# Nanobody variants against flagellar protein FlbD

Target, the bacterial flagellar protein FlbD: MIALTRLNGKSFTLNALYIETVEAFPDTTILLTNGRRYVVKEAVHEVNALSLSFFQKVNLLNLAQEGGSTS

Starting nanobody, numbered sequentially along the chain: QVQLVESGGGLVQAGGSLRLSCAASGFTSSNYYDAWFRRAPGKEREFVAAISRDGSSAYYTDSVKGRFTISRDHAKNTVSLQMNSLRPEDTAVYYCARAVFEYTEDTFRFKLYWGQGTRVTVSA

Modelled complex:
């Protein structure tokens, strides 16, 4: 789960496993694999960074060049 | 070019088992995880399970925990979904997906790749 902010300032949590695309139009829009869409205050790079942090925390992802690890 | 190819779908009675397989080819990134999604008739596509690149970690949606097992065969470069205790509500087209993450121009990029799907029908 990652914490995000709607344009009206309300916080919500999102299951990052459902994220399909993250794009700015110009506000950041998150399209989920289930067809749902959210517009958030966070920038695209912030959403992507939160998603990466979640995937690393649950051990689904490890970046190739991080800390000398390549596997 | 990248490709994900699912297999193993079919017709099975409730309480039965099926094993789905997904063969990946053409991918060059080392930053990815694999997942299964499904879409039942008239419903939204939903997450089923995910597995880390090395196969050490798996993640499941609540409705399939204890019944489905995602696993990886490194020798065959495949991902499998063992589905046990199947129910009619598990009837869906099952999609293999690979989530690829790359740094590009000092930005993190995400792309989700899809297979074409394999149909699973669970009869009462």
């Amino acid at each position: 789960m990652i914490a995000l902010t709607r344009l009206n300032g309300k916080s919500f949590t999102l299951n990052a496993l459902y994220i399909e695309t993250v794009e700015a139009f110009p506000d950041t829009t998150i399209l989920l694999t289930n067809g749902r869409r959210y517009v958030v205050k966070e920038a695209v790079h912030e959403v992507n960074a939160l998603s990466l942090s979640f995937f690393q925390k649950v051990n689904l992802l490890n970046l190739a060049q991080e800390g000398g690890s390549t596997s | 070019q990248v490709q994900l190819v699912e297999s193993g779908g079919g017709l099975v009675q409730a309480g039965g088992s099926l094993r789905l397989s997904c063969a990946a080819s053409g991918f060059t990134s080392s930053n990815y995880y694999d997942a299964w999604f499904r879409r039942a008739p008239g419903k939204e596509r939903e997450f089923v399970a995910a597995i880390s690149r090395d196969g050490s970690s798996a993640y499941y949606t609540d409705s399939v925990k204890g019944r489905f097992t995602i696993s990886r065969d490194h020798a065959k470069n495949t991902v499998s979904l063992q589905m046990n205790s199947l129910r009619p509500e598990d009837t869906a087209v099952y999609y293999c997906a690979r989530a690829v993450f790359e740094y590009t121009e000092d930005t993190f990029r995400f792309k989700l790749y899809w297979g074409q799907g394999t149909r699973v029908t669970v009869s009462a």

All structures and outcomes here were computed rather than measured, and real binding may differ.

## Candidate 1: N31R

In silico, N31R left affinity for the target about the same. The binder's N31, in CDR1, rested against target L63, and the longer, positively charged arginine did likewise. With no new partner for the added charge, the starting sequence remained the best design so far.

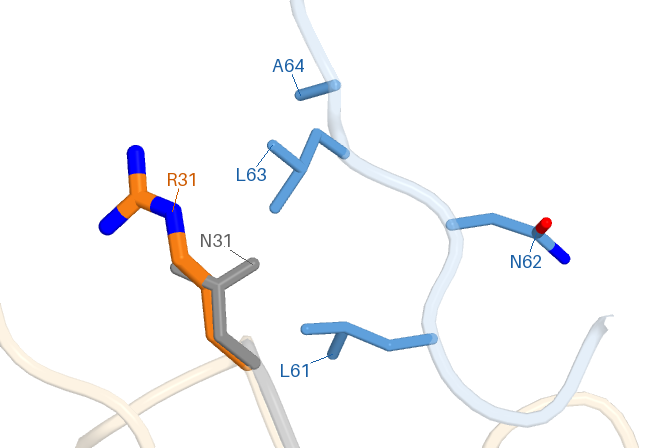
N31R beside target L61, N62, L63 and A64, with the old side chain gray, the new one orange and target residues blue. Each close-up shows one of several predicted models, with close polar atoms joined by dashes; some don't hold up in repeat predictions, and the text doesn't count them.

## Candidate 2: S30I, Y103M and L112K

With S30I, Y103M and L112K, predicted binding improved over the best design so far. In CDR3, L112 had lain against target E20, whereas lysine hydrogen-bonded to the backbone of target L17 and I19 and touched target T33. Lysine's flexible chain ends in an amine well suited to backbone carbonyls.

The binder's I30 also reached target A64, where serine had made no lasting contact, while position 103 only grazed the target before and after. The gain could not be assigned to any one edit, and all three were carried forward.

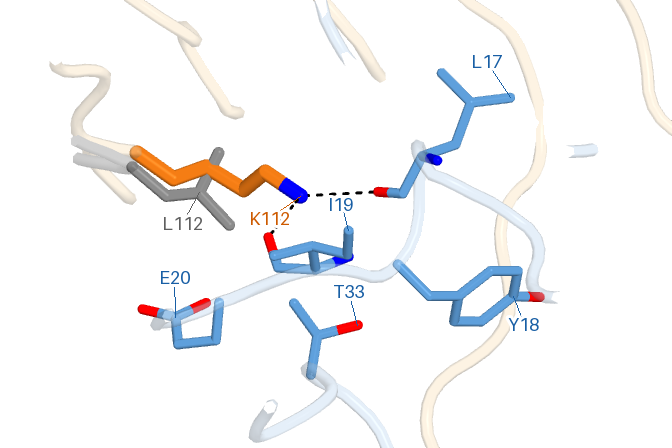
L112K with target L17, Y18, I19, E20 and T33.

## Candidate 3: Y33S

The takeaway for Y33S was that modelled binding held steady. The CDR1 tyrosine had touched target L17, F55 and L60, and the much smaller serine kept the latter two. New contacts elsewhere, including binder A99 with target F55 and binder F101 with target S51, may have offset the loss. The edit was not kept.

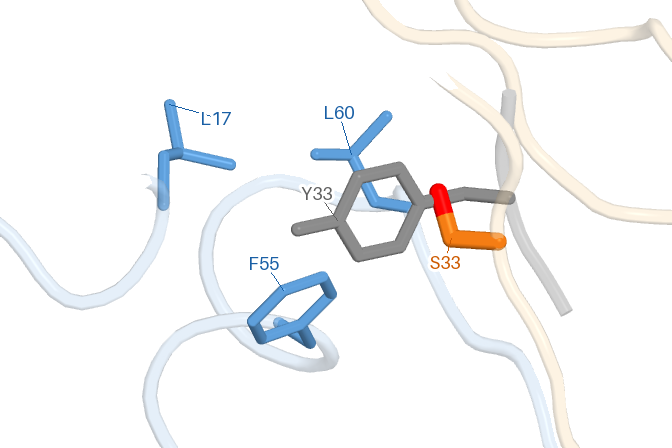
Y33S with target L17, F55 and L60.

## Candidate 4: A50T, R53L and F101W

What A50T, R53L and F101W did to predicted binding was weaken it greatly. The binder's A50 had touched target L60, its R53 had brushed target L60 and N62, and its F101 had sat against target L52, F55 and L61. The variant could not be placed reliably, so its contacts were unknown. Threonine or the bulky tryptophan may have crowded this hydrophobic surface, but neither was tested alone. The set was dropped.

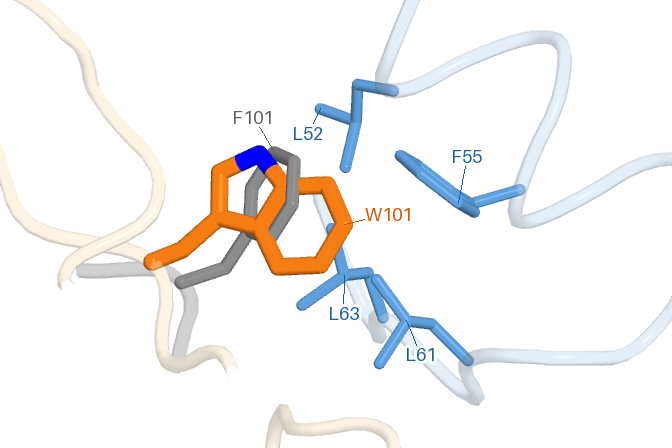
F101W with target L52, F55, L61 and L63.

## Candidate 5: I30S, N31T and F110E

In silico, I30S, N31T and F110E lowered affinity sharply. Beforehand, binder I30 had touched target A64, binder N31 had met target L63 and hydrogen-bonded to the A64 backbone, and binder F110 had leaned on target I19. No dependable arrangement emerged for the variant. A carboxylate is costly to bury against a nonpolar side chain, which made F110E a plausible cause, though the CDR1 edits could have contributed. None was retained.

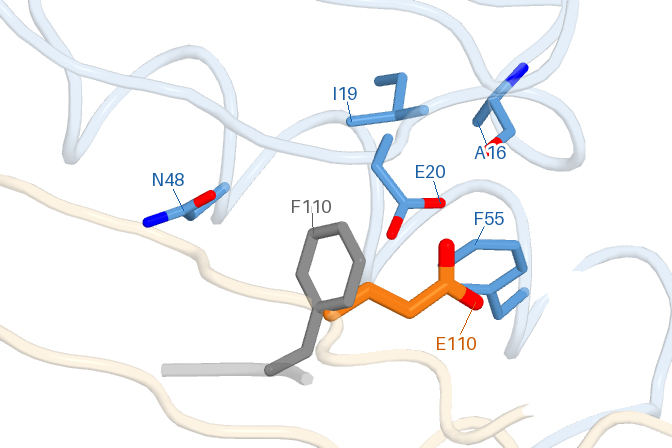
F110E, laid onto the earlier design's pose, near target I19, E20 and F55.

## Candidate 6: F101Y

With F101Y, computed binding improved over the best design so far. Tyrosine preserved the aromatic ring at this CDR3 position and its contacts with target L52 and L61, while trading target F55 for L63. Binder F110 gained contacts with target L52 and L61, and binder F108 left L52. The new hydroxyl had no evident hydrogen-bond partner in this model, so the benefit may have come from rearranged packing. F101Y was carried forward.

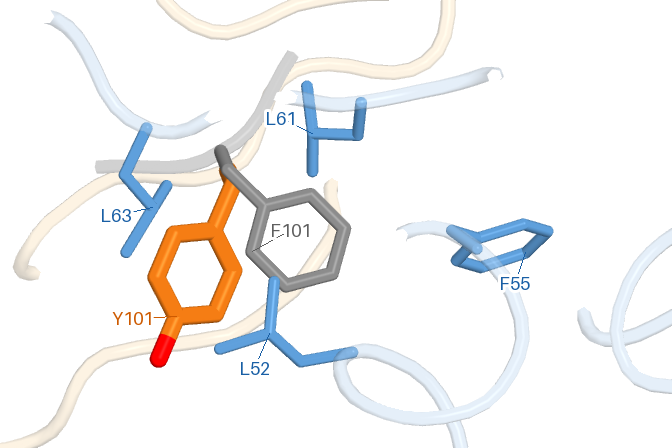
F101Y with target L52, F55, L61 and L63.

## Candidate 7: A50V

The takeaway for A50V was that predicted binding deteriorated. Alanine in CDR2 had touched target L60, and valine reached target L17 as well. However, binder Y59 lost L17, and binder I30 and N31 lost their links to target A64. The branched side chain seemed to gain its contact at other residues' expense, so alanine stayed.

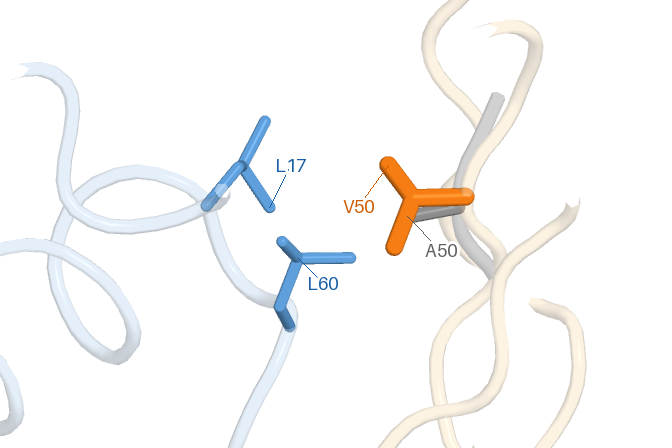
A50V with target L17 and L60.

## Candidate 8: F110H

What F110H did to modelled binding was weaken it. The CDR3 phenylalanine had nestled among target S51, L52, F55 and L61, but histidine kept only F55. The binder shifted, gaining CDR2 hydrogen bonds to target N59 and N62 while losing CDR1 contacts with target L63 and A64. A smaller, more polar ring probably filled this largely hydrophobic site less well, and the edit was discarded.

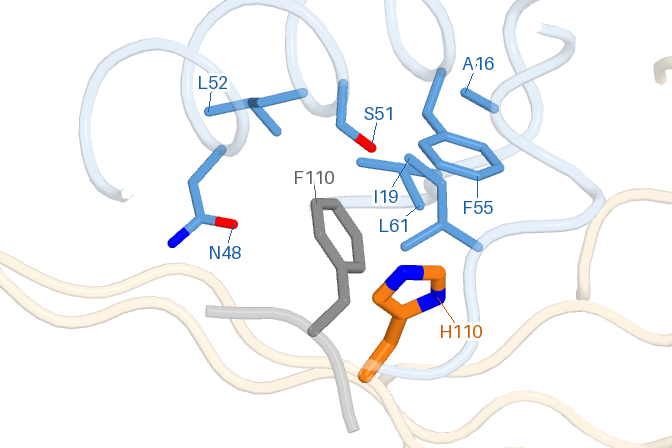
F110H with target S51, L52, F55 and L61.

## Candidate 9: R53L, F110M and K112E

In silico, R53L, F110M and K112E caused a large drop in affinity. Binder R53 had only skimmed target L60, but the other edits removed the ring lying against target F55 and its neighbours, and the amine bonded to the backbone of target L17 and I19. Glutamate cannot donate those hydrogen bonds and might also repel target E20. With no trustworthy model of the complex, this remained an inference. The edits were set aside.

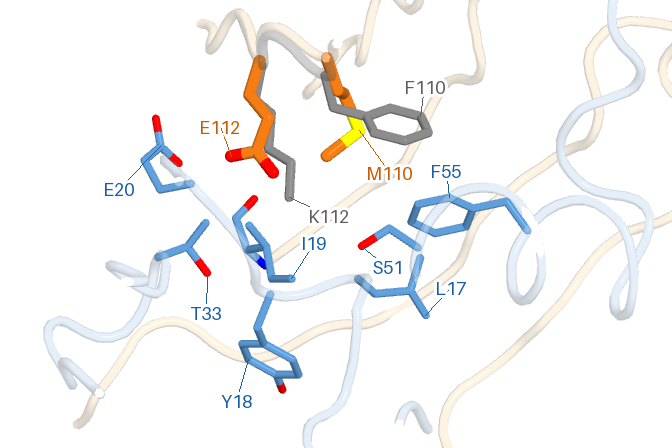
F110M and K112E, laid onto the earlier design's pose, near target L17, I19, E20 and F55.

## Candidate 10: N31I, Y59L and F110Y

With N31I, Y59L and F110Y, predicted binding stayed about level with the best design so far. Binder Y110 kept target F55 but otherwise turned to target I19 and E20, hydrogen-bonding to the I19 backbone. Binder I31 touched target L61 and L63 but gave up the bond to target A64. In CDR2, L59 held target L17 while losing target V58 and L60. Gains and losses may have cancelled, and the edits were not adopted.

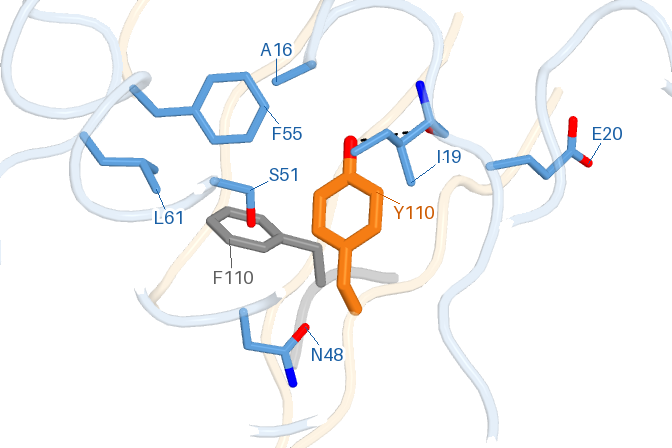
F110Y with target I19, E20, S51, F55 and L61.

## Candidate 11: K112I

The takeaway for K112I was that computed binding deteriorated. Lysine's hydrogen bonds to the backbone of target L17 and I19 disappeared, and isoleucine made only glancing contact with target I19, E20 and T33. Because this edit came alone, it offered more direct evidence that the site favored a long hydrogen-bond donor over a branched hydrocarbon. Lysine was retained.

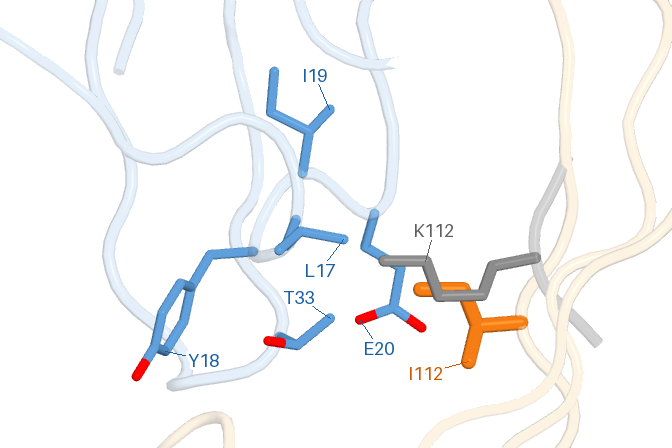
K112I with target L17, I19, E20 and T33.

## Candidate 12: S52V

What S52V did to predicted binding was weaken it. The CDR2 serine had touched only target L60, whereas valine also met target L61 and N62. Meanwhile, binder I30 and N31 lost their hold on target A64 and L63. As at binder position 50, extra bulk may have disturbed how this target loop lay against CDR1. Serine stayed.

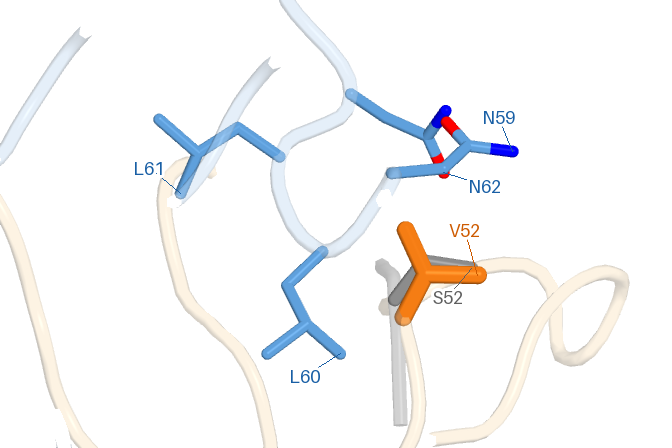
S52V with target N59, L60, L61 and N62.

## Candidate 13: Y33T

In silico, Y33T lowered affinity substantially. Threonine kept target L60 but lost target L17 and F55, and binder Y101 slipped off target L52 and L63. Size alone could not explain this, since serine had been tolerated. Serine had kept F55, however, and was tested before F101Y, so threonine's branching or the changed background might account for the difference. The edit was rejected.

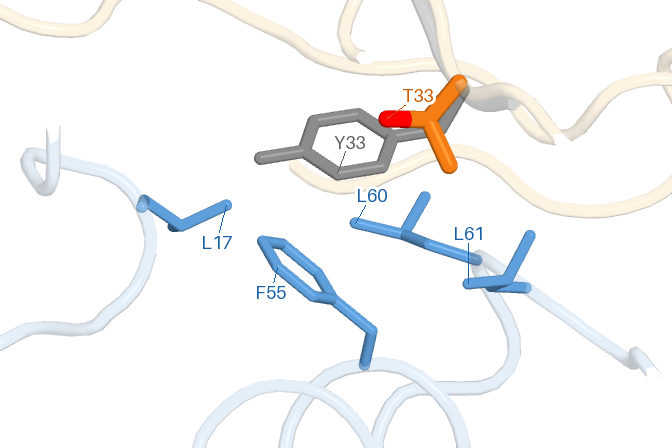
Y33T with target L17, F55, L60 and L61.

## Candidate 14: N31D, Y101K and F108N

With N31D, Y101K and F108N, modelled binding fell far below that of the best design so far. Binder Y101 had lain among target L52, L61 and L63, probably a poor setting for a charged lysine. Binder N31 had donated a hydrogen bond to the target A64 backbone, which an aspartate side chain could hardly replace, and binder F108 had a backbone hydrogen bond with target N48. The variant's position was too uncertain to show what survived, and no edit was kept.

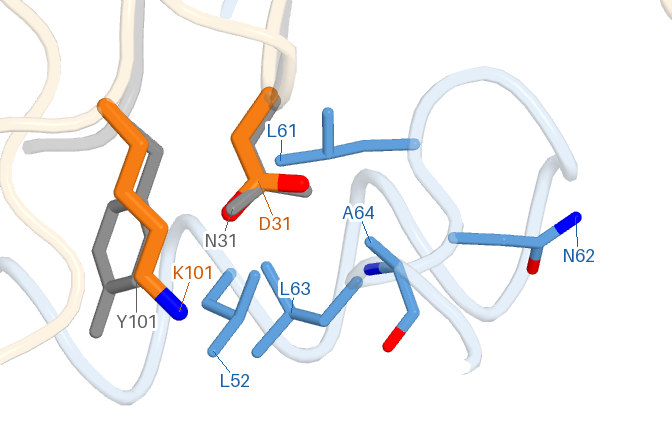
N31D and Y101K, laid onto the earlier design's pose, near target L52, L61, L63 and A64.

## Candidate 15: Y33Q, Y101F and F110E

The takeaway for Y33Q, Y101F and F110E was that predicted binding deteriorated severely. Binder Y33 and F110 had both pressed aromatic rings against target F55, and both became polar. Y101F also undid an earlier favorable edit beside target L52 and L61. As with the previous set containing F110E, no credible complex formed, consistent with a penalty for burying charge without proving it. The set was discarded.

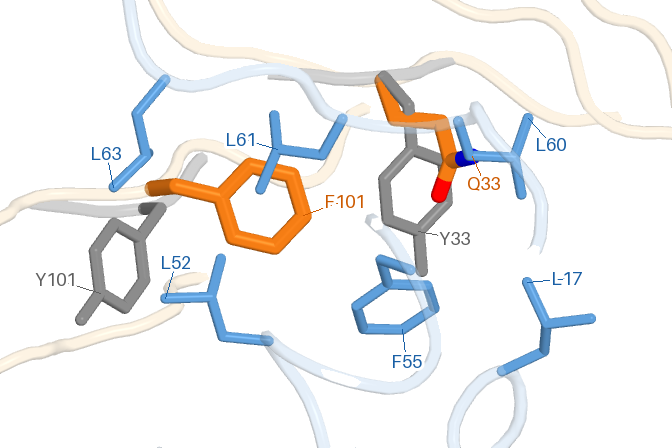
Y33Q and Y101F, laid onto the earlier design's pose, near target L17, L52, F55 and L61.

## Candidate 16: M103Y

What M103Y did to computed binding was strengthen it. Methionine at this CDR3 position had no stable contact, whereas tyrosine lay against target N48, where a flat ring can suit an amide. Binder Y101 gained a hydrogen bond to N48 as binder F108 lost one, and binder Y33 bonded to the target L17 backbone while leaving target L60.

The edit was carried forward. It restored the starting residue, suggesting that Y103M had merely travelled with more helpful edits in candidate 2.

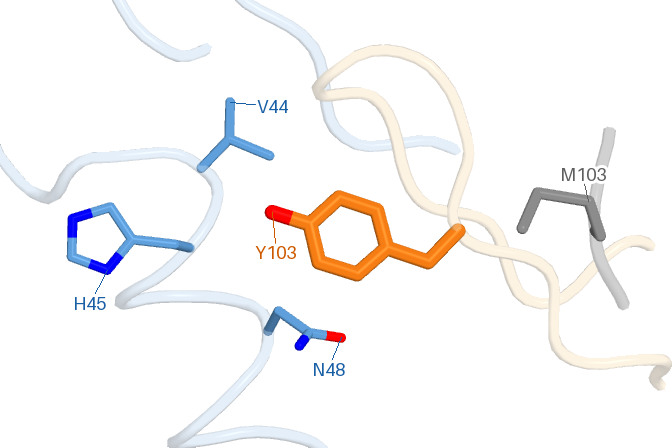
M103Y, with the old binder laid onto the new pose, near target V44, H45 and N48.

## Candidate 17: Y32D, Y33L and R109E

In silico, Y32D, Y33L and R109E reduced affinity greatly. Binder position 32 stayed at the fringe of the interface. Binder L33 touched target F55, L60 and L61 but lost the contact and hydrogen bond with target L17. Reversing the charge at CDR3 position 109 removed a hydrogen bond to target T21. The binder also shifted, and its Y59 left target F54, V58 and L60. Any of these losses could have mattered, and the edits were dropped.

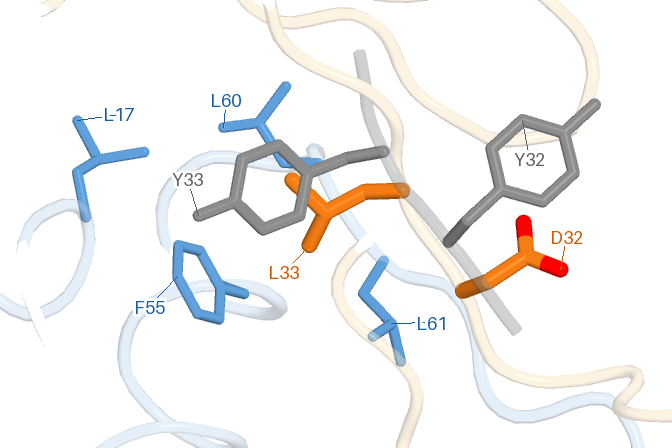
Y33L and Y32D with target L17, F55, L60 and L61.

## The overall best design

Candidate 16 ranked highest, differing from the start by S30I, F101Y and L112K. Its predicted binding was far better than the starting design's, although the interface was modelled with only moderate confidence.

Final sequence: QVQLVESGGGLVQAGGSLRLSCAASGFTSINYYDAWFRRAPGKEREFVAAISRDGSSAYYTDSVKGRFTISRDHAKNTVSLQMNSLRPEDTAVYYCARAVYEYTEDTFRFKKYWGQGTRVTVSA

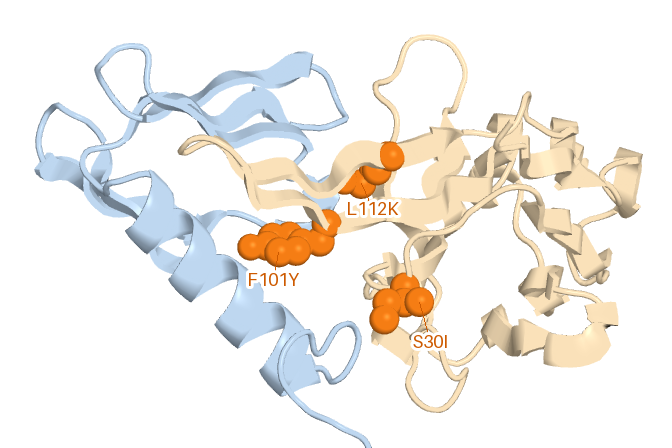
The final complex, with the target pale blue, the binder pale orange and side chains that differ from the start as orange spheres.

## What FlbD wanted from a binder

The predictions favored aromatic side chains over the hydrophobic surface formed by target L17, L52, F55 and L61. Tyrosine did best at binder position 101. At 110, phenylalanine beat histidine, while tyrosine was tolerated within a combination. Tyrosine was the safest choice at binder position 33, despite one neutral serine result, and beat methionine at 103, beside target N48.

Along target residues 17 to 22, the models favored hydrogen bonding. In the final complex, binder K112 bonded to the target backbone and formed a salt bridge with target E20, and binder R109 bonded to target T21. Binder F108 and F110 paired their backbones with target V22 and E20, respectively. The binder's framework added F37 and F47 against target Y18, and a salt bridge from E44 to target R36.

The predictions disfavored valine in place of the small residues at binder positions 50 and 52, threonine at 33 and isoleucine at 112. Every combination that placed a charge at binder position 101 or 110, or an acid at 109 or 112, was predicted to bind far worse, although none of those edits was tested alone.